# Fitting a Helical Minibinder to a Bacterial Sterol-Binding Protein

How do you grip a surface made largely of methionine? Our site on a bacterial sterol-binding protein offers flexible, oily methionines, a phenylalanine and a valine, interspersed with glycines and a few polar residues. A binder has to cover the nonpolar groups without leaving nearby polar atoms stranded from water.

Here is the target: MASIPTIPADTSVEKLLSEVMPKVALEQLTNSNAPTELAGTEITMAVDISGDVYSYTLKDGSKVTFNKGDIASAKLRLKISKDDMEKMIKTQNLDMILGIQNDLNKAKYNALNSLKGSFVAEITNDDGSVFKIQAILNGAMEPSSVFKMSAKDSSALMRKETNPVNLFMSGAMKIEGDMGFAMGTQPLFT

And here is our starting minibinder, 66 residues long: SLRRRIIKKEEQEEAKKLMEEWKKKYKEEVEEAKKEGEDVEEVKNDLIDEFLKEFDELMEEFEKLL

Predicted complex (target, then binder):
């Protein structure tokens, strides 16, 4: 299983999304069973930084293509303000971005194809500031949910050191909005 | 239309109530397991499995009402 790398705090948004992200995604896919399980599939993703869009196409669980620009009907669209993205880089809180393809499997692929809705992850840093990542699944803004957790817990989640139900039950993560949709996203993080 | 919205709102409140009741039950049973020297991680996993089953059953009941 590929680990999530630590990226230098002075990395630019452009370099992170155009160079680092495709490399990390490819490494995560090739160090997993994704090439076997996801043969014949295609996953489209977009990262929208205050209107500047970076898109990615993952084919056959083994190939990653990057394109500077939007891609219509992305299965997963992440929206992040530029200020939040820069703070995430500076504080090295990138696991929610870099860990998306970690252990990608058939169950996660099925979830990405079938889930319609959006959620916001509200991540509280050690200094008390909050950054927000909105995930939009298959172009749908509703139903919607909000997940609130610390930066430390969000990193543990993406590194498979915990799971979303553990965080909720312990009180470390709060869930607001549509509960059915929120619980339906669990396969994306397990 | 209007009846559907009222039922849907009640369904969301029911789901929220189930989740909060299980969160409280989880905390209480985990604390009890610690006091009695039981396998705390096994208790946690069992509680999570039971919760997921009950939550799935509730979602299925909501679908039958549509």
């Amino acid at each position: 299983m590929a680990s999530i790398p630590t990226i230098p705090a002075d990395t630019s948004v452009e370099k992170l999304l155009s160079e680092v992200m495709p490399k990390v995604a490819l490494e995560q896919l090739t160090n997993s069973n994704a090439p076997t399980e996801l043969a014949g599939t295609e996953i489209t993703m977009a990262v929208d930084i205050s209107g500047d869009v970076y898109s990615y196409t993952l084919k056959d669980g083994s190939k990653v293509t990057f394109n500077k620009g939007d891609i219509a009907s992305a299965k997963l669209r992440l929206k992040i303000s530029k200020d939040d993205m820069e703070k995430m880089i500076k504080t090295q809180n990138l696991d929610m971005i870099l860990g998306i393809q970690n252990d990608l499997n058939k169950a996660k692929y099925n979830a990405l194809n079938s889930l319609k809705g959006s959620f916001v992850a509200e991540i509280t840093n050690d200094d008390g500031s909050v950054f927000k990542i909105q995930a939009i699944l298959n172009g749908a803004m509703e139903p919607s949910s909000v997940f609130k957790m610390s930066a430390k817990d969000s990193s543990a989640l993406m590194r498979k050191e915990t799971n979303p139900v553990n965080l909720f039950m312990s009180g470390a993560m709060k869930i607001e909005g549509d509960m059915g949709f929120a619980m339906g996203t669990q396969p994306l993080f397990t | 239309s209007l009846r559907r919205r009222i039922i849907k709102k009640e369904e969301q409140e029911e789901a929220k109530k189930l989740m909060e009741e299980w969160k409280k039950k989880y905390k209480e049973e985990v604390e009890e397991a610690k006091k009695e020297g039981e396998d705390v991680e096994e208790v946690k996993n069992d509680l999570i499995d039971e919760f997921l089953k009950e939550f799935d059953e509730l979602m299925e009941e909501f679908e039958k009402l549509l």

All structures and outcomes here are computed predictions, and real molecules may bind differently or not at all.

Residues numbered above 160 belong to the target, and the others we discuss are the binder's. On the binder's first helix, Gln12, Ala15 and Lys16 gather around target Met179, and Met19 reaches Phe168, Met179 and Met183. Trp22, Lys23 and Tyr26 surround target Met169. The second helix contributes Ile48, Phe51 and Phe55. Each mutant is made from the current lead, the best design so far, and compared with it.

## Along the first helix

We begin with Q12M/F55E, which is predicted to impair binding severely. Gln12 hydrogen-bonds to Asp178 and the Met179 backbone, while Phe55 covers Met179, Gly180 and Met183. The mutant cannot be placed reliably on the target. Losing the amide or putting a charge against nonpolar surface could each be responsible, and the starting design remains the current lead.

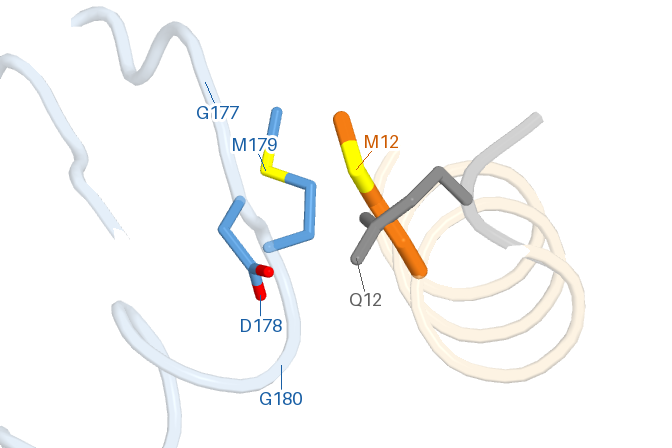
Q12M beside target Asp178 and Met179, with the old side chain gray, the new one orange and target residues blue. The close-ups each come from a single predicted structure, whose polar contacts are dashed; only those that persist from model to model count as bonds in the text.

With E20R/Y26H, predicted binding is greatly reduced. Arg20 gives up the glancing contact of Glu20 with Phe168. His26 still touches Met169, as tyrosine does, and even adds a hydrogen bond to its backbone. These contacts do not explain the drop, but they show that an extra hydrogen bond is no guarantee.

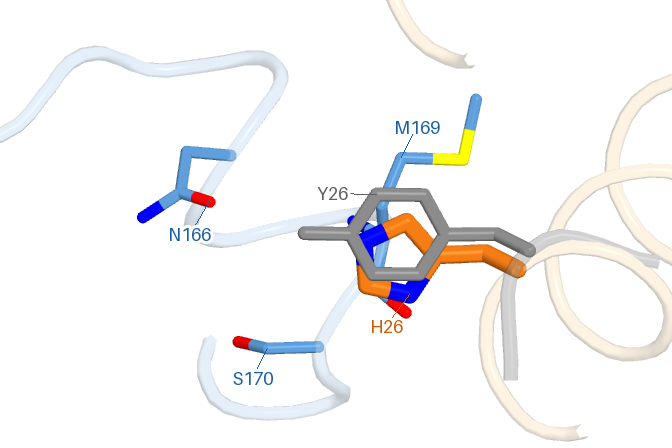
Y26H with target Asn166, Met169 and Ser170.

K27R leaves predicted binding essentially unchanged. Neither lysine nor arginine engages the target consistently, so trading one long, positive side chain for another seems to matter little. We keep the lysine.

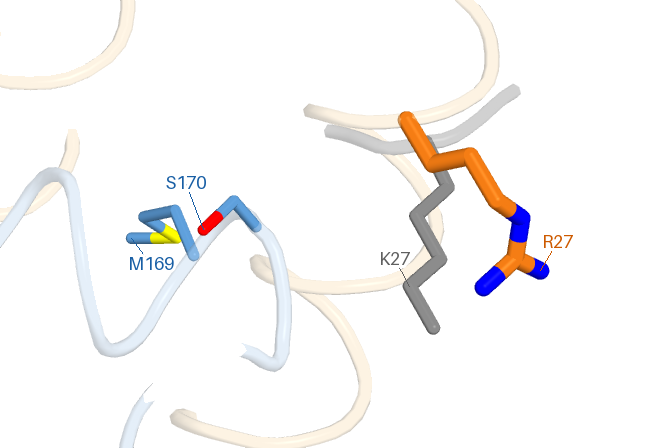
K27R with target Met169 and Ser170.

## The side chains around target Met169 and Met179

W22I/Y26Q is expected to hurt badly. Both original rings lie against Met169, and without them no dependable arrangement of the complex emerges. Aromatic faces generally suit methionine's polarizable sulfur, so their loss is a plausible cause, though we cannot divide the blame.

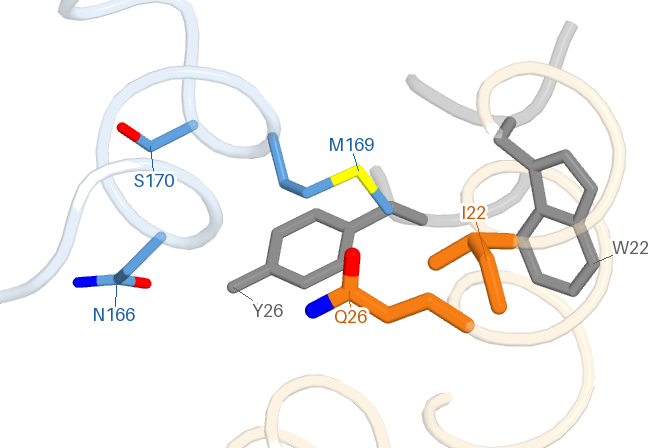
W22I/Y26Q with target Asn166, Met169 and Ser170.

Y26L/I48K is predicted to destabilize the complex strongly. It removes the Tyr26 ring from Met169 and puts a charge where Ile48 rests against Val165 and Asn166. The new contacts are uncertain, but either mutation could spoil the nonpolar fit.

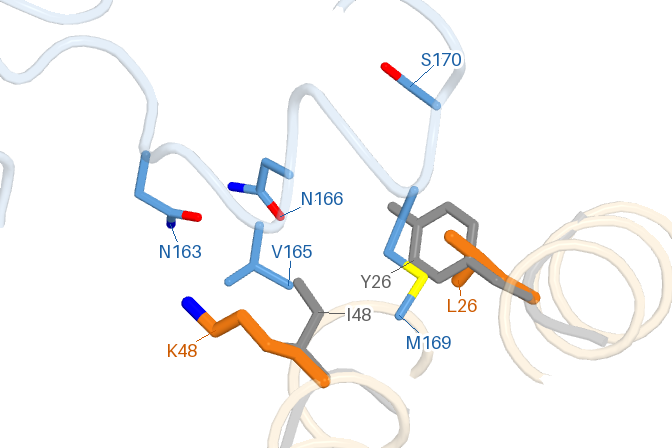
Y26L/I48K laid onto the earlier design's pose, near target Val165, Asn166 and Met169.

Next, K16I/F51I is predicted to bind far worse. Lys16 leans on Met179, presumably through its hydrocarbon stem, and Phe51 spans Val165, Met169 and Met183. The mutant has no trustworthy placement, so we can only infer that short, branched isoleucine lacks the reach at one or both positions.

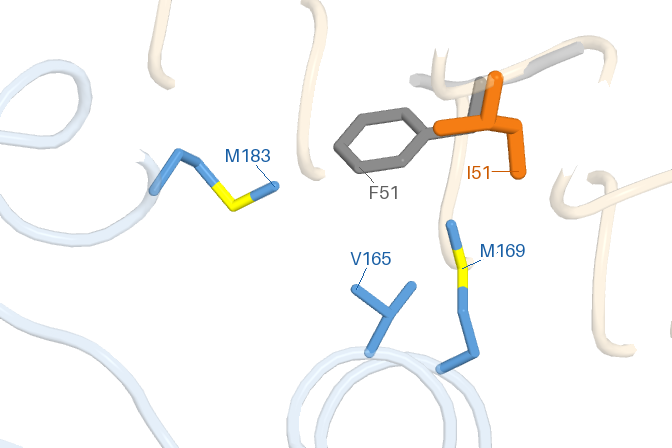
F51I laid onto the earlier design's pose, with target Val165, Met169 and Met183.

For K16F/M59D, predicted binding is sharply reduced. A rigid ring replaces Lys16 beside Met179, and a carboxylate replaces Met59, which only grazes Gly180. How this mutant would sit is unclear; crowding and an unwelcome charge are both possible causes.

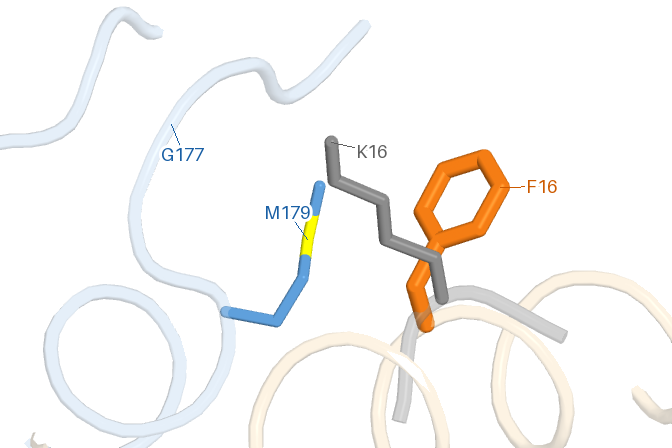
K16F with target Gly177 and Met179.

Q12H/Y26L is predicted to impair binding heavily, and it gives no reliable structure to inspect. Histidine may fail to reproduce the hydrogen bonds of Gln12 to Asp178 and Met179, while leucine offers Met169 no aromatic face. Our current lead is still the starting design.

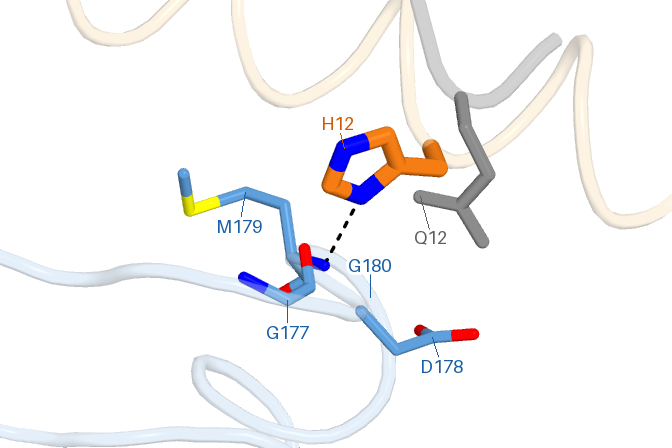
Q12H with target Gly177 through Gly180.

## The target's backbone and the nearby rings

Y26F/K27Q is predicted to improve binding. Phe26 keeps a ring against Met169, which suggests that tyrosine's hydroxyl is dispensable. Gln27 hydrogen-bonds to the backbone of Met169 and Ser170, where lysine makes no lasting contact. A neutral amide suits exposed backbone because it can both donate and accept hydrogen bonds, but neither mutation is tested alone. Both enter the current lead.

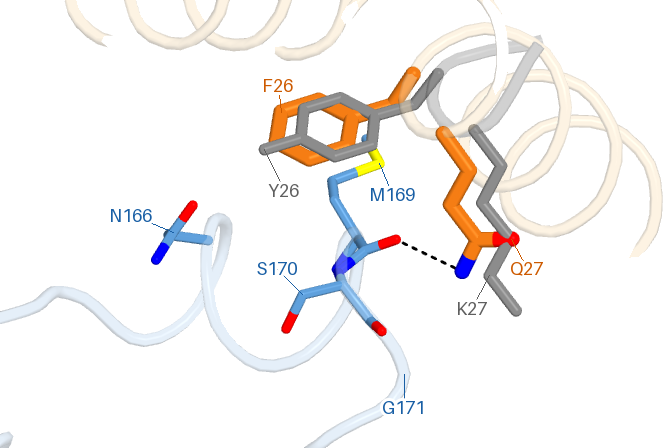
Y26F/K27Q with target Met169, Ser170 and Gly171.

F26I/F51W is expected to hurt a great deal. Isoleucine removes a ring from Met169, and tryptophan enlarges the one that fits among Val165, Met169 and Met183. With no credible geometry for the mutant, a gap at one position and crowding at the other remain guesses. Both phenylalanines stay.

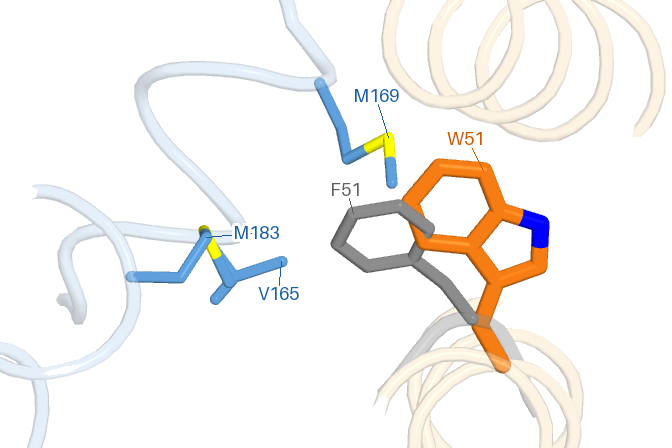
F51W laid onto the earlier design's pose, with target Val165, Met169 and Met183.

With Q12N/E32K, predicted binding is improved. Asn12 gives up glutamine's contacts with Asp178, keeps the hydrogen bond to the Met179 backbone and adds one to the Gly177 backbone. The shorter amide may match this loop better. Position 32 stays off the target before and after, though its charge reversal could contribute. We carry both mutations forward.

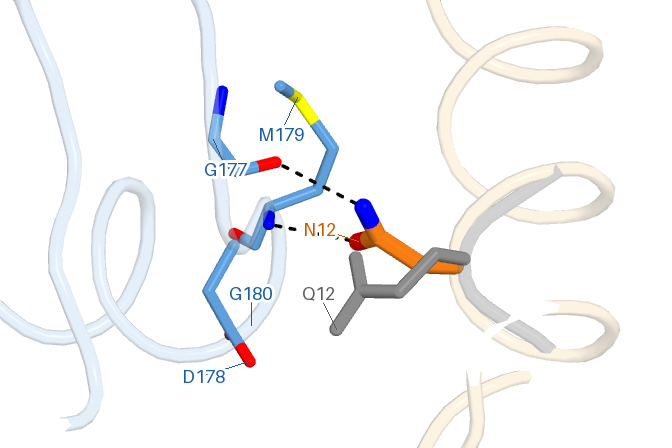
Q12N with target Gly177, Asp178 and Met179.

N12L/K23W is predicted to destabilize the complex severely, and we set it aside. Leucine's side chain cannot make the hydrogen bonds of Asn12, and tryptophan is much bulkier than the lysine lying along Phe168 and Met169. Either could explain why the mutant finds no convincing position on the target.

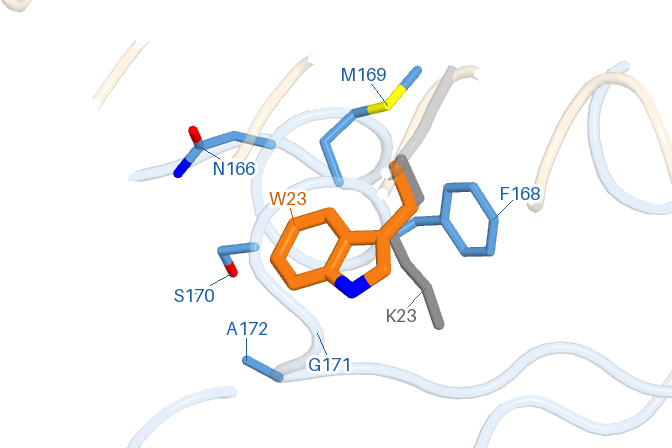
K23W laid onto the earlier design's pose, near target Phe168, Met169 and Gly171.

## The outer surface and the nonpolar patch

R4D/K44L is predicted to bind worse. Position 4 makes no sustained contact in either form, and Leu44 only brushes Asn166, as lysine does. Elsewhere, Gln27 loses its hydrogen bond to the Met169 backbone and Phe55 leaves Met179, hinting at an indirect shift in the fit. The current lead stands.

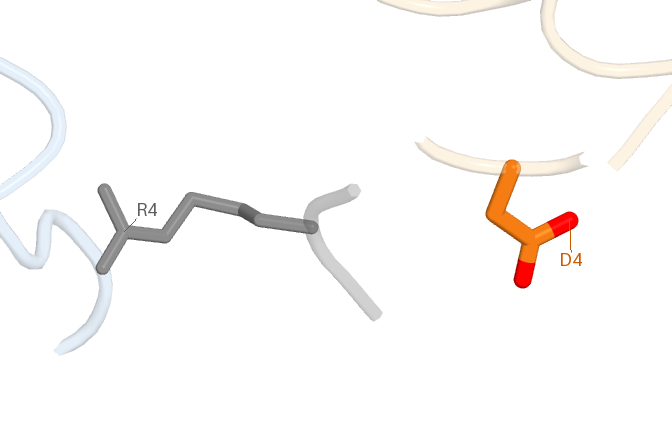
R4D, with the old binder laid onto the new pose and no target residue close enough to draw.

For R4E/I7H, predicted binding is about unchanged. Neither position holds on to the target before or after, so we adopt neither mutation. Notice that a negative charge at position 4 appears tolerable here, which cautions against blaming the previous result on that charge alone.

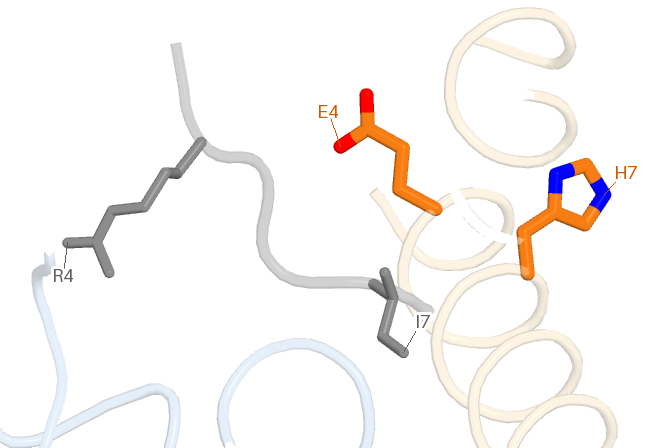
R4E/I7H, with the old binder laid onto the new pose and no target residue within drawing range.

K23F is predicted to impair binding greatly. Lys23 lies along Phe168 and Met169, whereas Phe23 touches Met169 and Gly171, and neighboring Trp22 loses its contact with Met169. This time a single mutation is responsible. The ring probably disturbs an arrangement that the slender lysine allows, so a more hydrophobic residue need not fit a hydrophobic patch better. Lys23 stays.

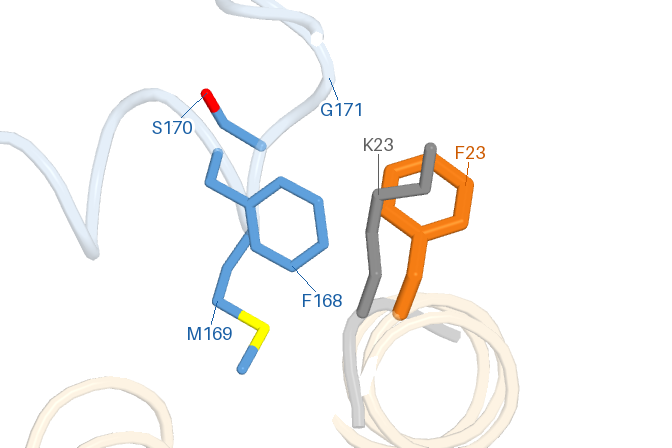
K23F with target Phe168, Met169 and Gly171.

E13R is expected to help. Neither glutamate nor arginine makes a persistent target contact, and Phe55 loses its contact with Met179, so the contacts do not explain the gain. Longer-range electrostatics or an effect on the helix is possible. Arg13 joins the current lead.

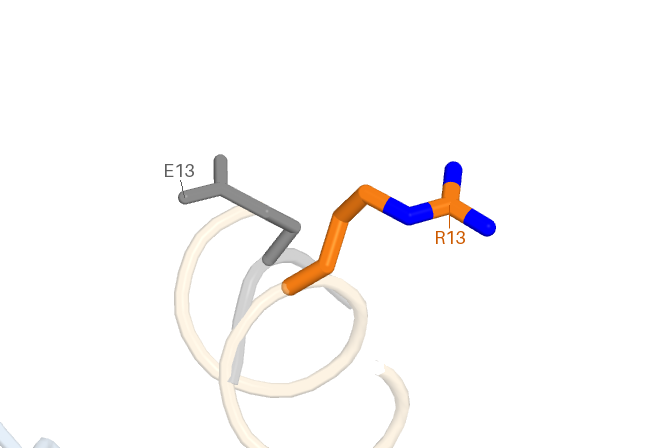
E13R, with no target residue near enough to be shown.

F26L/F55L is predicted to bind much worse. Leu26 still meets Met169, while Leu55 keeps Met183 but loses Gly180. Although Asn12 gains contact with Met179, Met19 parts from Met183, Trp22 parts from Met169, and Gln27 loses its hydrogen bond to the Met169 backbone. One or both rings may help hold their neighbors in place, and we retain them.

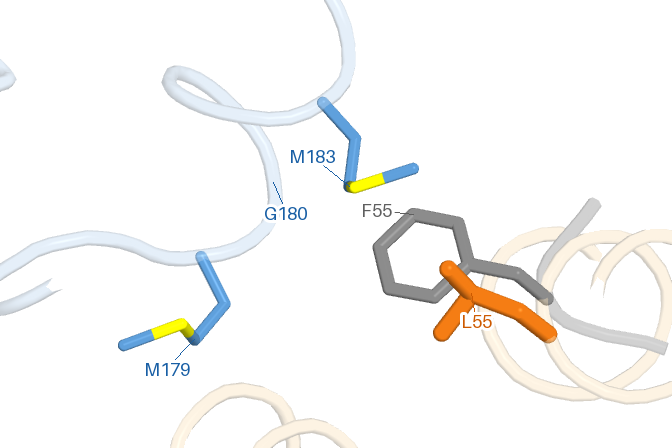
F55L with target Met179, Gly180 and Met183.

## The whole interface

The best design overall carries Q12N/E13R/Y26F/K27Q/E32K. It is predicted to bind far better than the starting design, and its interface is modelled with confidence.

Its sequence is: SLRRRIIKKEENREAKKLMEEWKKKFQEEVEKAKKEGEDVEEVKNDLIDEFLKEFDELMEEFEKLL

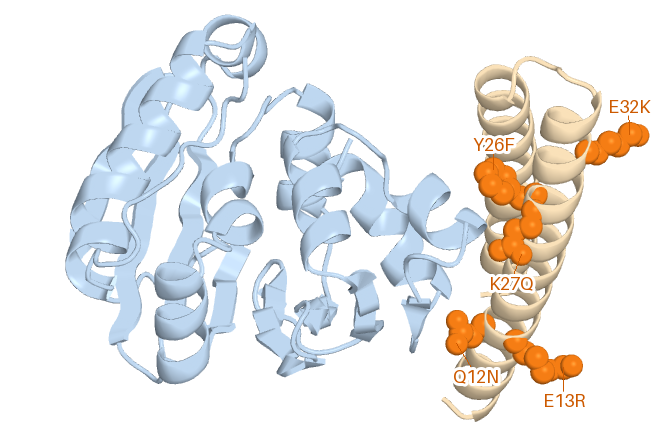
The whole final complex, with the target pale blue, the binder pale orange and side chains that differ from the start as orange spheres.

So what does this target want from a binder? The predictions favor an aromatic cradle for its methionines: Trp22, Phe26 and Phe51 around Met169, with Phe51 also reaching Val165 and Met183, and Phe55 over Gly180 and Met183. Ala15, Met19 and Ile48 complete the nonpolar face, while the long, flexible Lys16 and Lys23 lie against Met179 and the Phe168–Met169 pair, respectively.

At the edges, the predictions favor neutral amides that reach the target's backbone, Asn12 at Gly177 and Met179, and Gln27 at Met169 and Ser170, although each arrives with a second mutation. Away from the contacts they favor Arg13, for reasons that remain unclear.

They disfavor phenylalanine at position 23. On the less direct evidence of paired mutations, they also argue against replacing the aromatic rings with smaller or polar side chains, enlarging Phe51, placing charges at positions 48 and 55, and giving up the amide at position 12.